# Mutating an antibody against a Rhodococcus ANTAR domain protein

The target is an ANTAR domain-containing protein from Rhodococcus pyridinivorans.

Target sequence: MTESHDPTPDAWALRDRDLIATAKGIVMLRENIDADRAVQRLLELSTQRRITVQELAAEIVASTYNETV

Starting antibody Fv, numbered sequentially along each chain: VH: QVQLQQSGAEVMKPGASVKISCKGTGYTSPIYLSEWVKQRPGHGLERIGEILLNNGETNYNEKFRGKATFTADKSSKTAYMQLSSLTSEDSAVYYCARTLWDDPIPLYWGQGTSVTVSS VL: DVLMTQTPLSLPVSLGDQASISCRSSQSLLGYSGTNSLEWYLQKPGQSPKLLIYKASNRASGVPDRFSGSGSGTDFTLKISRVEAEDLGVYYCFQVVGLRGTFGGGTKLEIK

All structures and binding effects here are a model's predictions, not measurements.

## Step 1: heavy-chain E57S and P106Y, light-chain L99Q

Q: Heavy-chain Glu57 (CDR-H2) forms a salt bridge with target Arg41, Pro106 (CDR-H3) makes no steady contact, and light-chain Leu99 (CDR-L3) rests on target Gln48. Is the mutant predicted to bind more weakly or more strongly?

A: More weakly, so the parent stays. Gln99 still meets Gln48, but Ser57 and Tyr106 hold nothing. Losing the salt bridge may outweigh relieving Glu57's repulsion from target Glu44.

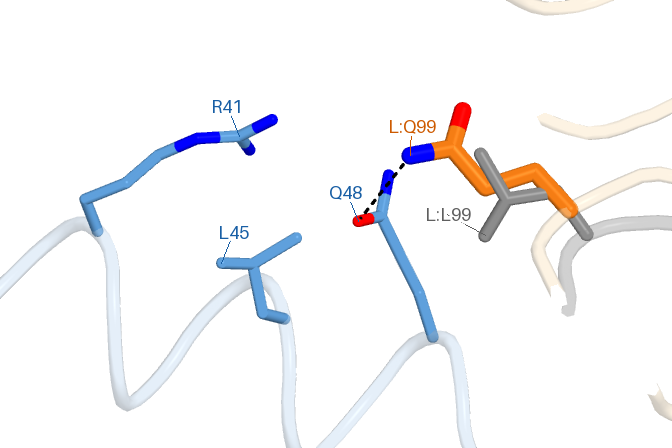
Light-chain L99Q near target Arg41, Leu45 and Gln48, with the old side chain gray, the new one orange and target residues blue. Throughout, dashed lines are the polar contacts of just the one model drawn; the description keeps to bonds found in a majority of the models.

## Step 2: heavy-chain P106L, light-chain G98A

Q: Pro106 has no steady partner, and Gly98 (CDR-L3) grazes target Gln48 and Arg49. Are these mutations predicted to harm or help the complex?

A: Harm it. Leu106 only brushes target Arg50, Ala98 makes no lasting contact, and light-chain Glu39 stops packing against Arg50. Proline and glycine may be shaping their loops.

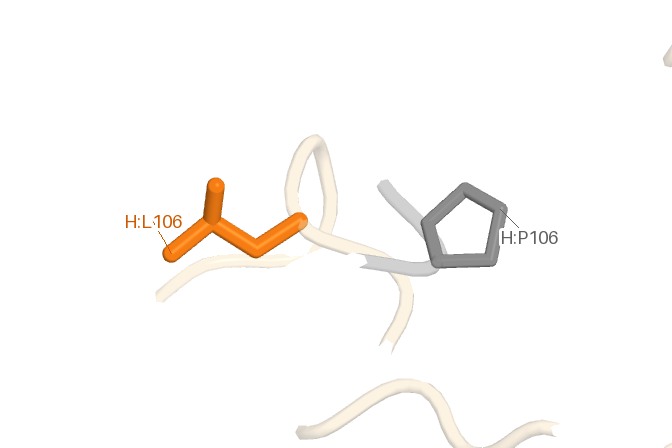
Heavy-chain P106L, with the parent overlaid on the new pose and no target residue close enough to draw.

## Step 3: heavy-chain E57N and P106D

Q: These replace the partner of target Arg41 and the same noncontacting proline. Are they likely to make the binder stickier?

A: No, it is predicted to be less sticky. Asn57 loses Arg41, and Asp106 hardly reaches target Arg50. Heavy-chain Ile105 gains a backbone hydrogen bond to Arg50, but heavy-chain Glu35 loses its salt bridge there, probably a poor trade.

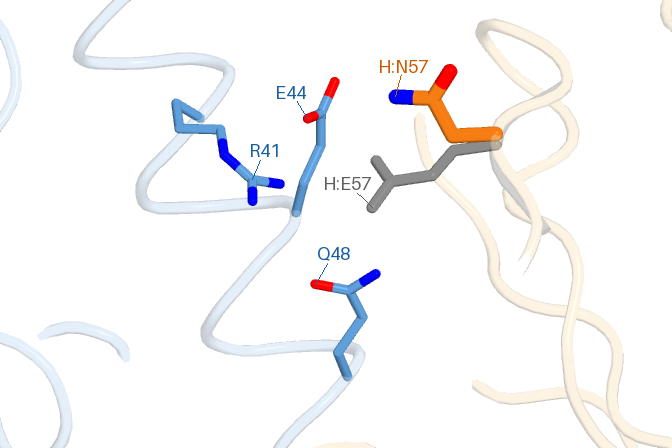
Heavy-chain E57N near target Arg41, Glu44 and Gln48.

## Step 4: heavy-chain P106L, light-chain G98V

Q: Pro106 stays clear of the target, while Gly98 skims target Gln48 and Arg49. Should this variant be considered a downgrade from the parent?

A: Yes, a predicted downgrade. Neither new side chain finds a steady partner. The contacts explain little, though loop shape is again a plausible cause.

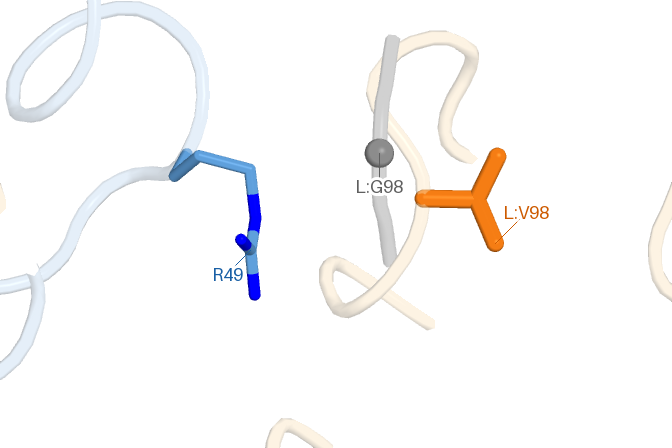
Light-chain G98V near target Arg49.

## Step 5: light-chain Y32T, K55H and F94I

Q: Tyr32 (CDR-L1) lies against target Glu59 and Ala62 and hydrogen-bonds to Asn66. Lys55 (CDR-L2) pairs with target Glu55, and Phe94 (CDR-L3) grazes Arg50. Should this combination be avoided?

A: Yes, predicted binding drops sharply. The model cannot place the binder reliably, so reasons are speculative: threonine covers less surface than tyrosine, and mostly neutral histidine is a poor substitute in a salt bridge.

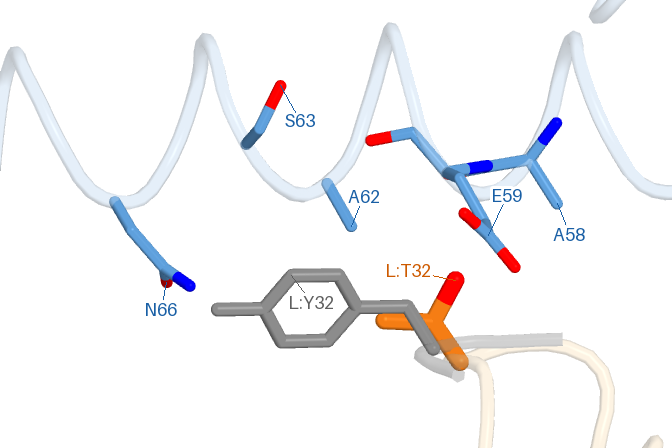
Light-chain Y32T, overlaid on the parent's pose, near target Glu59, Ala62 and Asn66.

## Step 6: heavy-chain L52Y and N59D, light-chain S37Y

Q: In CDR-H2, Leu52 sits against target Glu44 and Gln48, and Asn59 brushes Gln48. Ser37 (CDR-L1) skims target Ile51. Is predicted binding weaker or stronger?

A: Weaker, and the pose is too uncertain to read contacts from. The bulky tyrosines might crowd the interface.

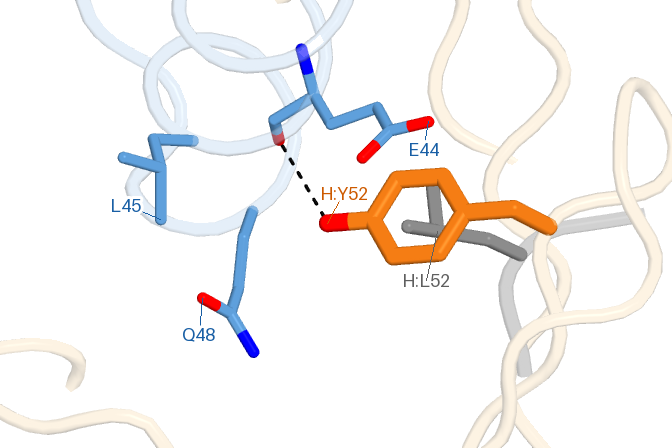
Heavy-chain L52Y near target Glu44, Leu45 and Gln48.

## Step 7: heavy-chain N54Y, light-chain S33R and F94L

Q: Asn54 (CDR-H2) and Phe94 lightly touch target Gln40 and Arg50, respectively, while Ser33 (CDR-L1) nestles against target Glu55. Are these mutations harmful or helpful?

A: Very harmful, the model predicts, and no trustworthy pose emerges. Both large losses so far replace Phe94, which may support the antibody's own structure, but neither isolates it.

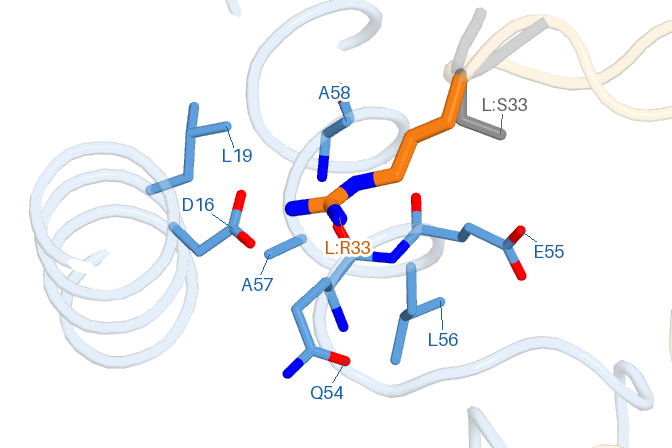
Light-chain S33R, overlaid on the parent's pose, near target Gln54, Glu55 and Ala58.

## Step 8: heavy-chain E35Y and E57Q, light-chain G98E

Q: Glu35 (CDR-H1) and Glu57 form salt bridges with target Arg50 and Arg41, respectively, and Gly98 grazes Gln48 and Arg49. Is the mutant likely to be stickier?

A: No, it is expected to be less sticky. Tyr35 leans on Arg50, Gln57 only brushes Arg41 and Gln48, and Glu98 finds no partner. Light-chain Tyr41 also loses its hydrogen bond to Arg50. Neutral side chains seem to serve these arginines less well than acids.

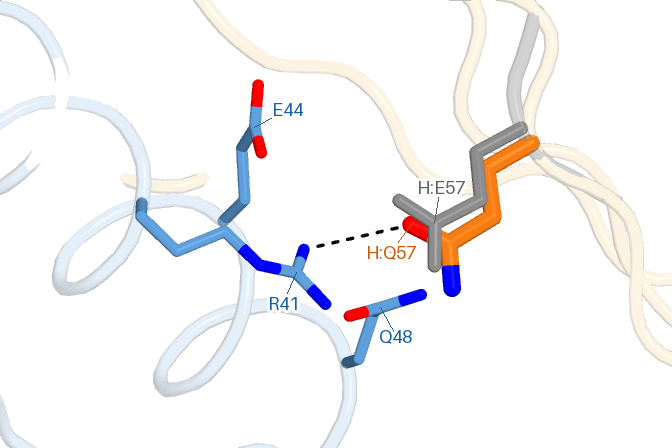
Heavy-chain E57Q near target Arg41, Glu44 and Gln48.

## Step 9: heavy-chain T99V, light-chain Y32L

Q: Thr99 (CDR-H3) rests on target Thr47, and Tyr32 contacts target Glu59, Ala62 and Asn66. Is this variant a downgrade?

A: No, a predicted upgrade, and it becomes the parent. Val99 keeps the Thr47 contact with a methyl in place of a hydroxyl. Leu32 gives up the Asn66 hydrogen bond but covers Glu59, Ala62 and Ser63, while light-chain Ser33 gains a hydrogen bond to Glu59. Nonpolar packing may suit these helical surfaces, though either mutation could be responsible.

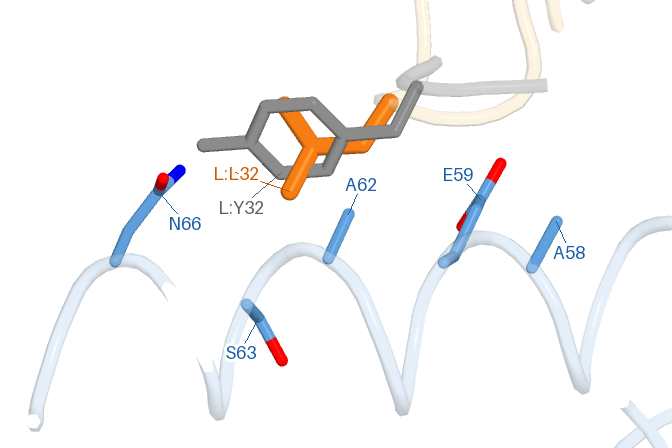
Light-chain Y32L near target Glu59, Ala62, Ser63 and Asn66.

## Step 10: heavy-chain L107P, light-chain V96T and V97I

Q: Val96 (CDR-L3) lies against target Arg50, while Val97 and Leu107 (CDR-H3) have no steady contacts. Should these mutations be avoided?

A: Not necessarily; they are predicted to be neutral, and the parent stays. Thr96 and Ile97 hydrogen-bond to target Arg49, and Pro107 grazes Arg50. Light-chain Glu39 loses its packing on Arg50, so gains and losses may cancel.

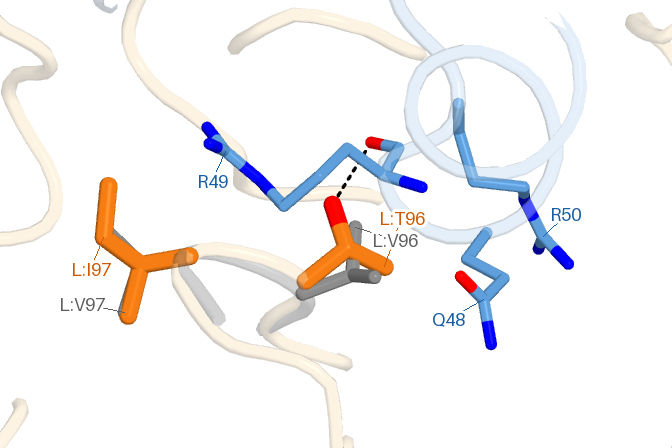
Light-chain V96T and V97I near target Gln48, Arg49 and Arg50.

## Step 11: heavy-chain N54H, light-chain T35V and V97I

Q: Asn54 skims target Gln40, Thr35 (CDR-L1) sits against target Glu55, and Val97 has no steady partner. Is predicted binding weaker or stronger?

A: Stronger, making this the new parent. His54 packs against target Glu44 and hydrogen-bonds to it, while Val35 keeps the Glu55 contact. Light-chain Ser37 and the backbones of Val96 and Ile97 now hydrogen-bond to target Arg49. Histidine's longer reach and this firmer hold on Arg49 plausibly help, but no mutation is isolated.

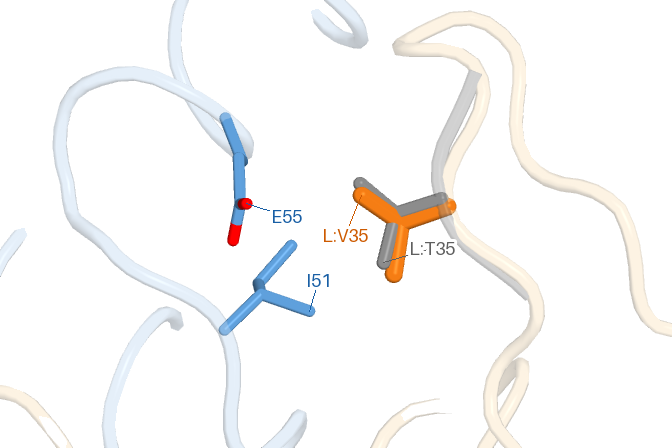
Light-chain T35V near target Ile51 and Glu55.

## Step 12: heavy-chain L33R, light-chain L32F and S33T

Q: Heavy-chain Leu33 (CDR-H1) covers target Thr47 and Gln48. Light-chain Leu32 covers target Glu59, Ala62 and Ser63, and Ser33 contacts Glu55 and Glu59. Do these mutations harm or help?

A: They are predicted to do great harm. Arg33 hydrogen-bonds to Thr47 and the target's Glu44 backbone, Phe32 reaches Asn66, and Thr33 holds Glu59. However, heavy-chain Ile31 lifts off target Leu43, Glu44 and Thr47. The new bonds apparently cannot repay that lost packing.

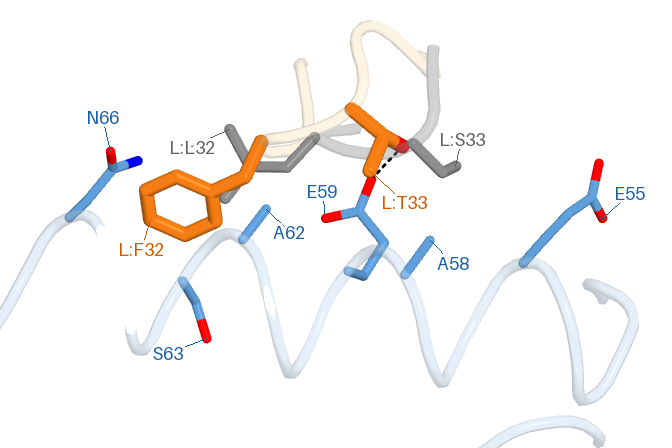
Light-chain L32F and S33T near target Ala58, Glu59, Ala62 and Asn66.

## Step 13: heavy-chain L33Y and L52I

Q: Both leucines touch target Gln48, with Leu33 also on Thr47 and Leu52 on Glu44. Is the mutant likely to be stickier?

A: No, less sticky in the model. Tyr33 keeps the old contacts and bonds to the Glu44 backbone, but Ile52 retains only a glancing touch on Gln48. Leucine's shape may fit better at either position.

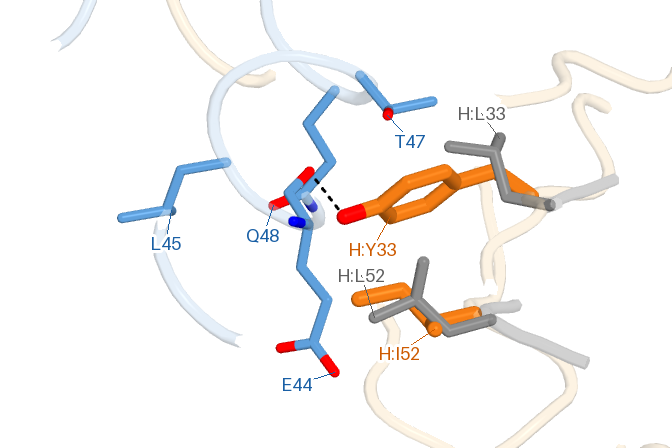
Heavy-chain L33Y and L52I near target Glu44, Thr47 and Gln48.

## Step 14: heavy-chain L33R, light-chain L99V

Q: Leu33 rests on target Thr47 and Gln48, and Leu99 on Gln48. Should this variant count as a downgrade?

A: Yes, a predicted downgrade. Val99 keeps Gln48, and Arg33 repeats its hydrogen bonds. Heavy-chain Ile31 again loses target Glu44 and Thr47, and heavy-chain Leu52 loses Gln48, suggesting that the long arginine displaces its neighbors.

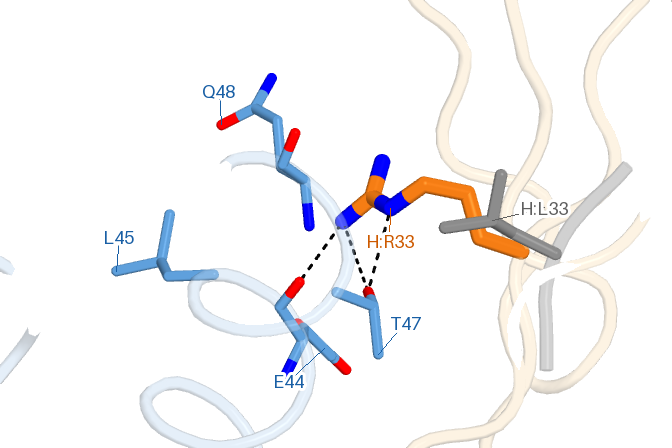
Heavy-chain L33R near target Glu44, Thr47 and Gln48.

## Step 15: heavy-chain L100Y, light-chain E39R

Q: Leu100 (CDR-H3) brushes target Thr47, and Glu39 (CDR-L1) forms a salt bridge with target Arg50. Should this pair be avoided?

A: Yes, predicted binding drops. Tyr100 finds no partner, Arg39 puts a positive charge beside Arg50, and light-chain Tyr41 loses its hydrogen bond there. Heavy-chain Glu50 picks up a salt bridge to Arg50, but probably cannot offset the repulsion.

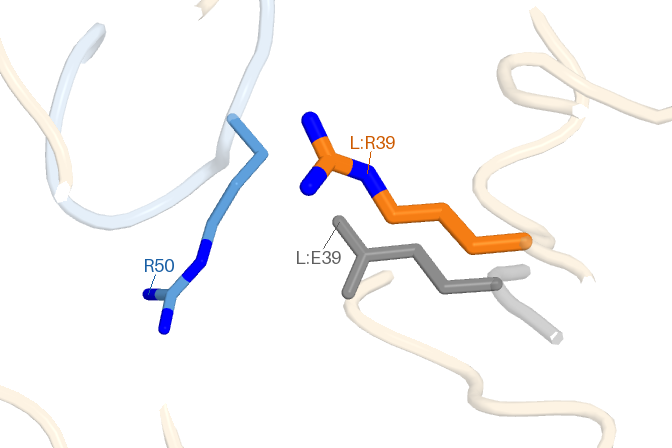
Light-chain E39R near target Arg50.

## The resulting design

The best design comes from step 11 and carries heavy-chain N54H and T99V with light-chain Y32L, T35V and V97I. It is predicted to bind far better than the start, with moderate confidence in the interface.

Final sequence: VH: QVQLQQSGAEVMKPGASVKISCKGTGYTSPIYLSEWVKQRPGHGLERIGEILLHNGETNYNEKFRGKATFTADKSSKTAYMQLSSLTSEDSAVYYCARVLWDDPIPLYWGQGTSVTVSS VL: DVLMTQTPLSLPVSLGDQASISCRSSQSLLGLSGVNSLEWYLQKPGQSPKLLIYKASNRASGVPDRFSGSGSGTDFTLKISRVEAEDLGVYYCFQVIGLRGTFGGGTKLEIK

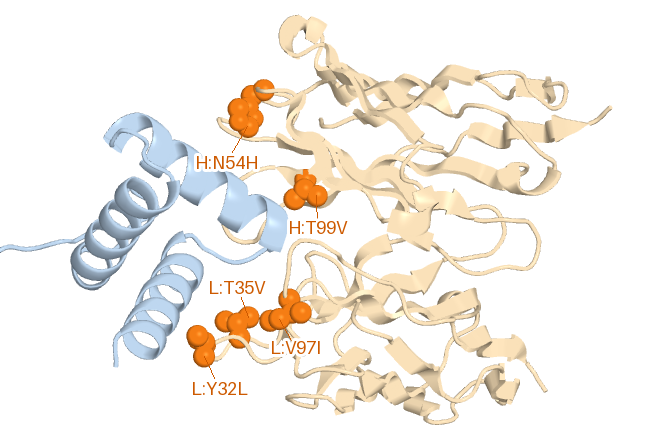
The final complex, with the target pale blue, the binder pale orange and the mutated side chains as orange spheres.

## What this target wants

The predictions favor acids facing the target's arginines. Heavy-chain Glu35 and light-chain Glu39 pair with Arg50, supported by a hydrogen bond from light-chain Tyr41, while heavy-chain Glu57 pairs with Arg37 and Arg41. Conversely, light-chain Lys55 supplies a positive charge for target Glu55.

Along the target helix from Leu43 to Gln48, they favor nonpolar packing from heavy-chain Ile31, Leu33, Leu52, Val99 and Trp101, with hydrogen bonds from heavy-chain His54 and Asn55 to Glu44. In the light chain, Leu32, small polar Ser33 and Val35 suit the target helix from Glu55 to Ser63, while Ser37 and the CDR-L3 backbone hold target Arg49.

They disfavor removing the salt bridges, placing positive charge beside target Arg50, enlarging heavy-chain Leu33, and replacing heavy-chain Pro106 or light-chain Phe94 or Gly98. Every step combines mutations, so these single-position preferences remain inferences.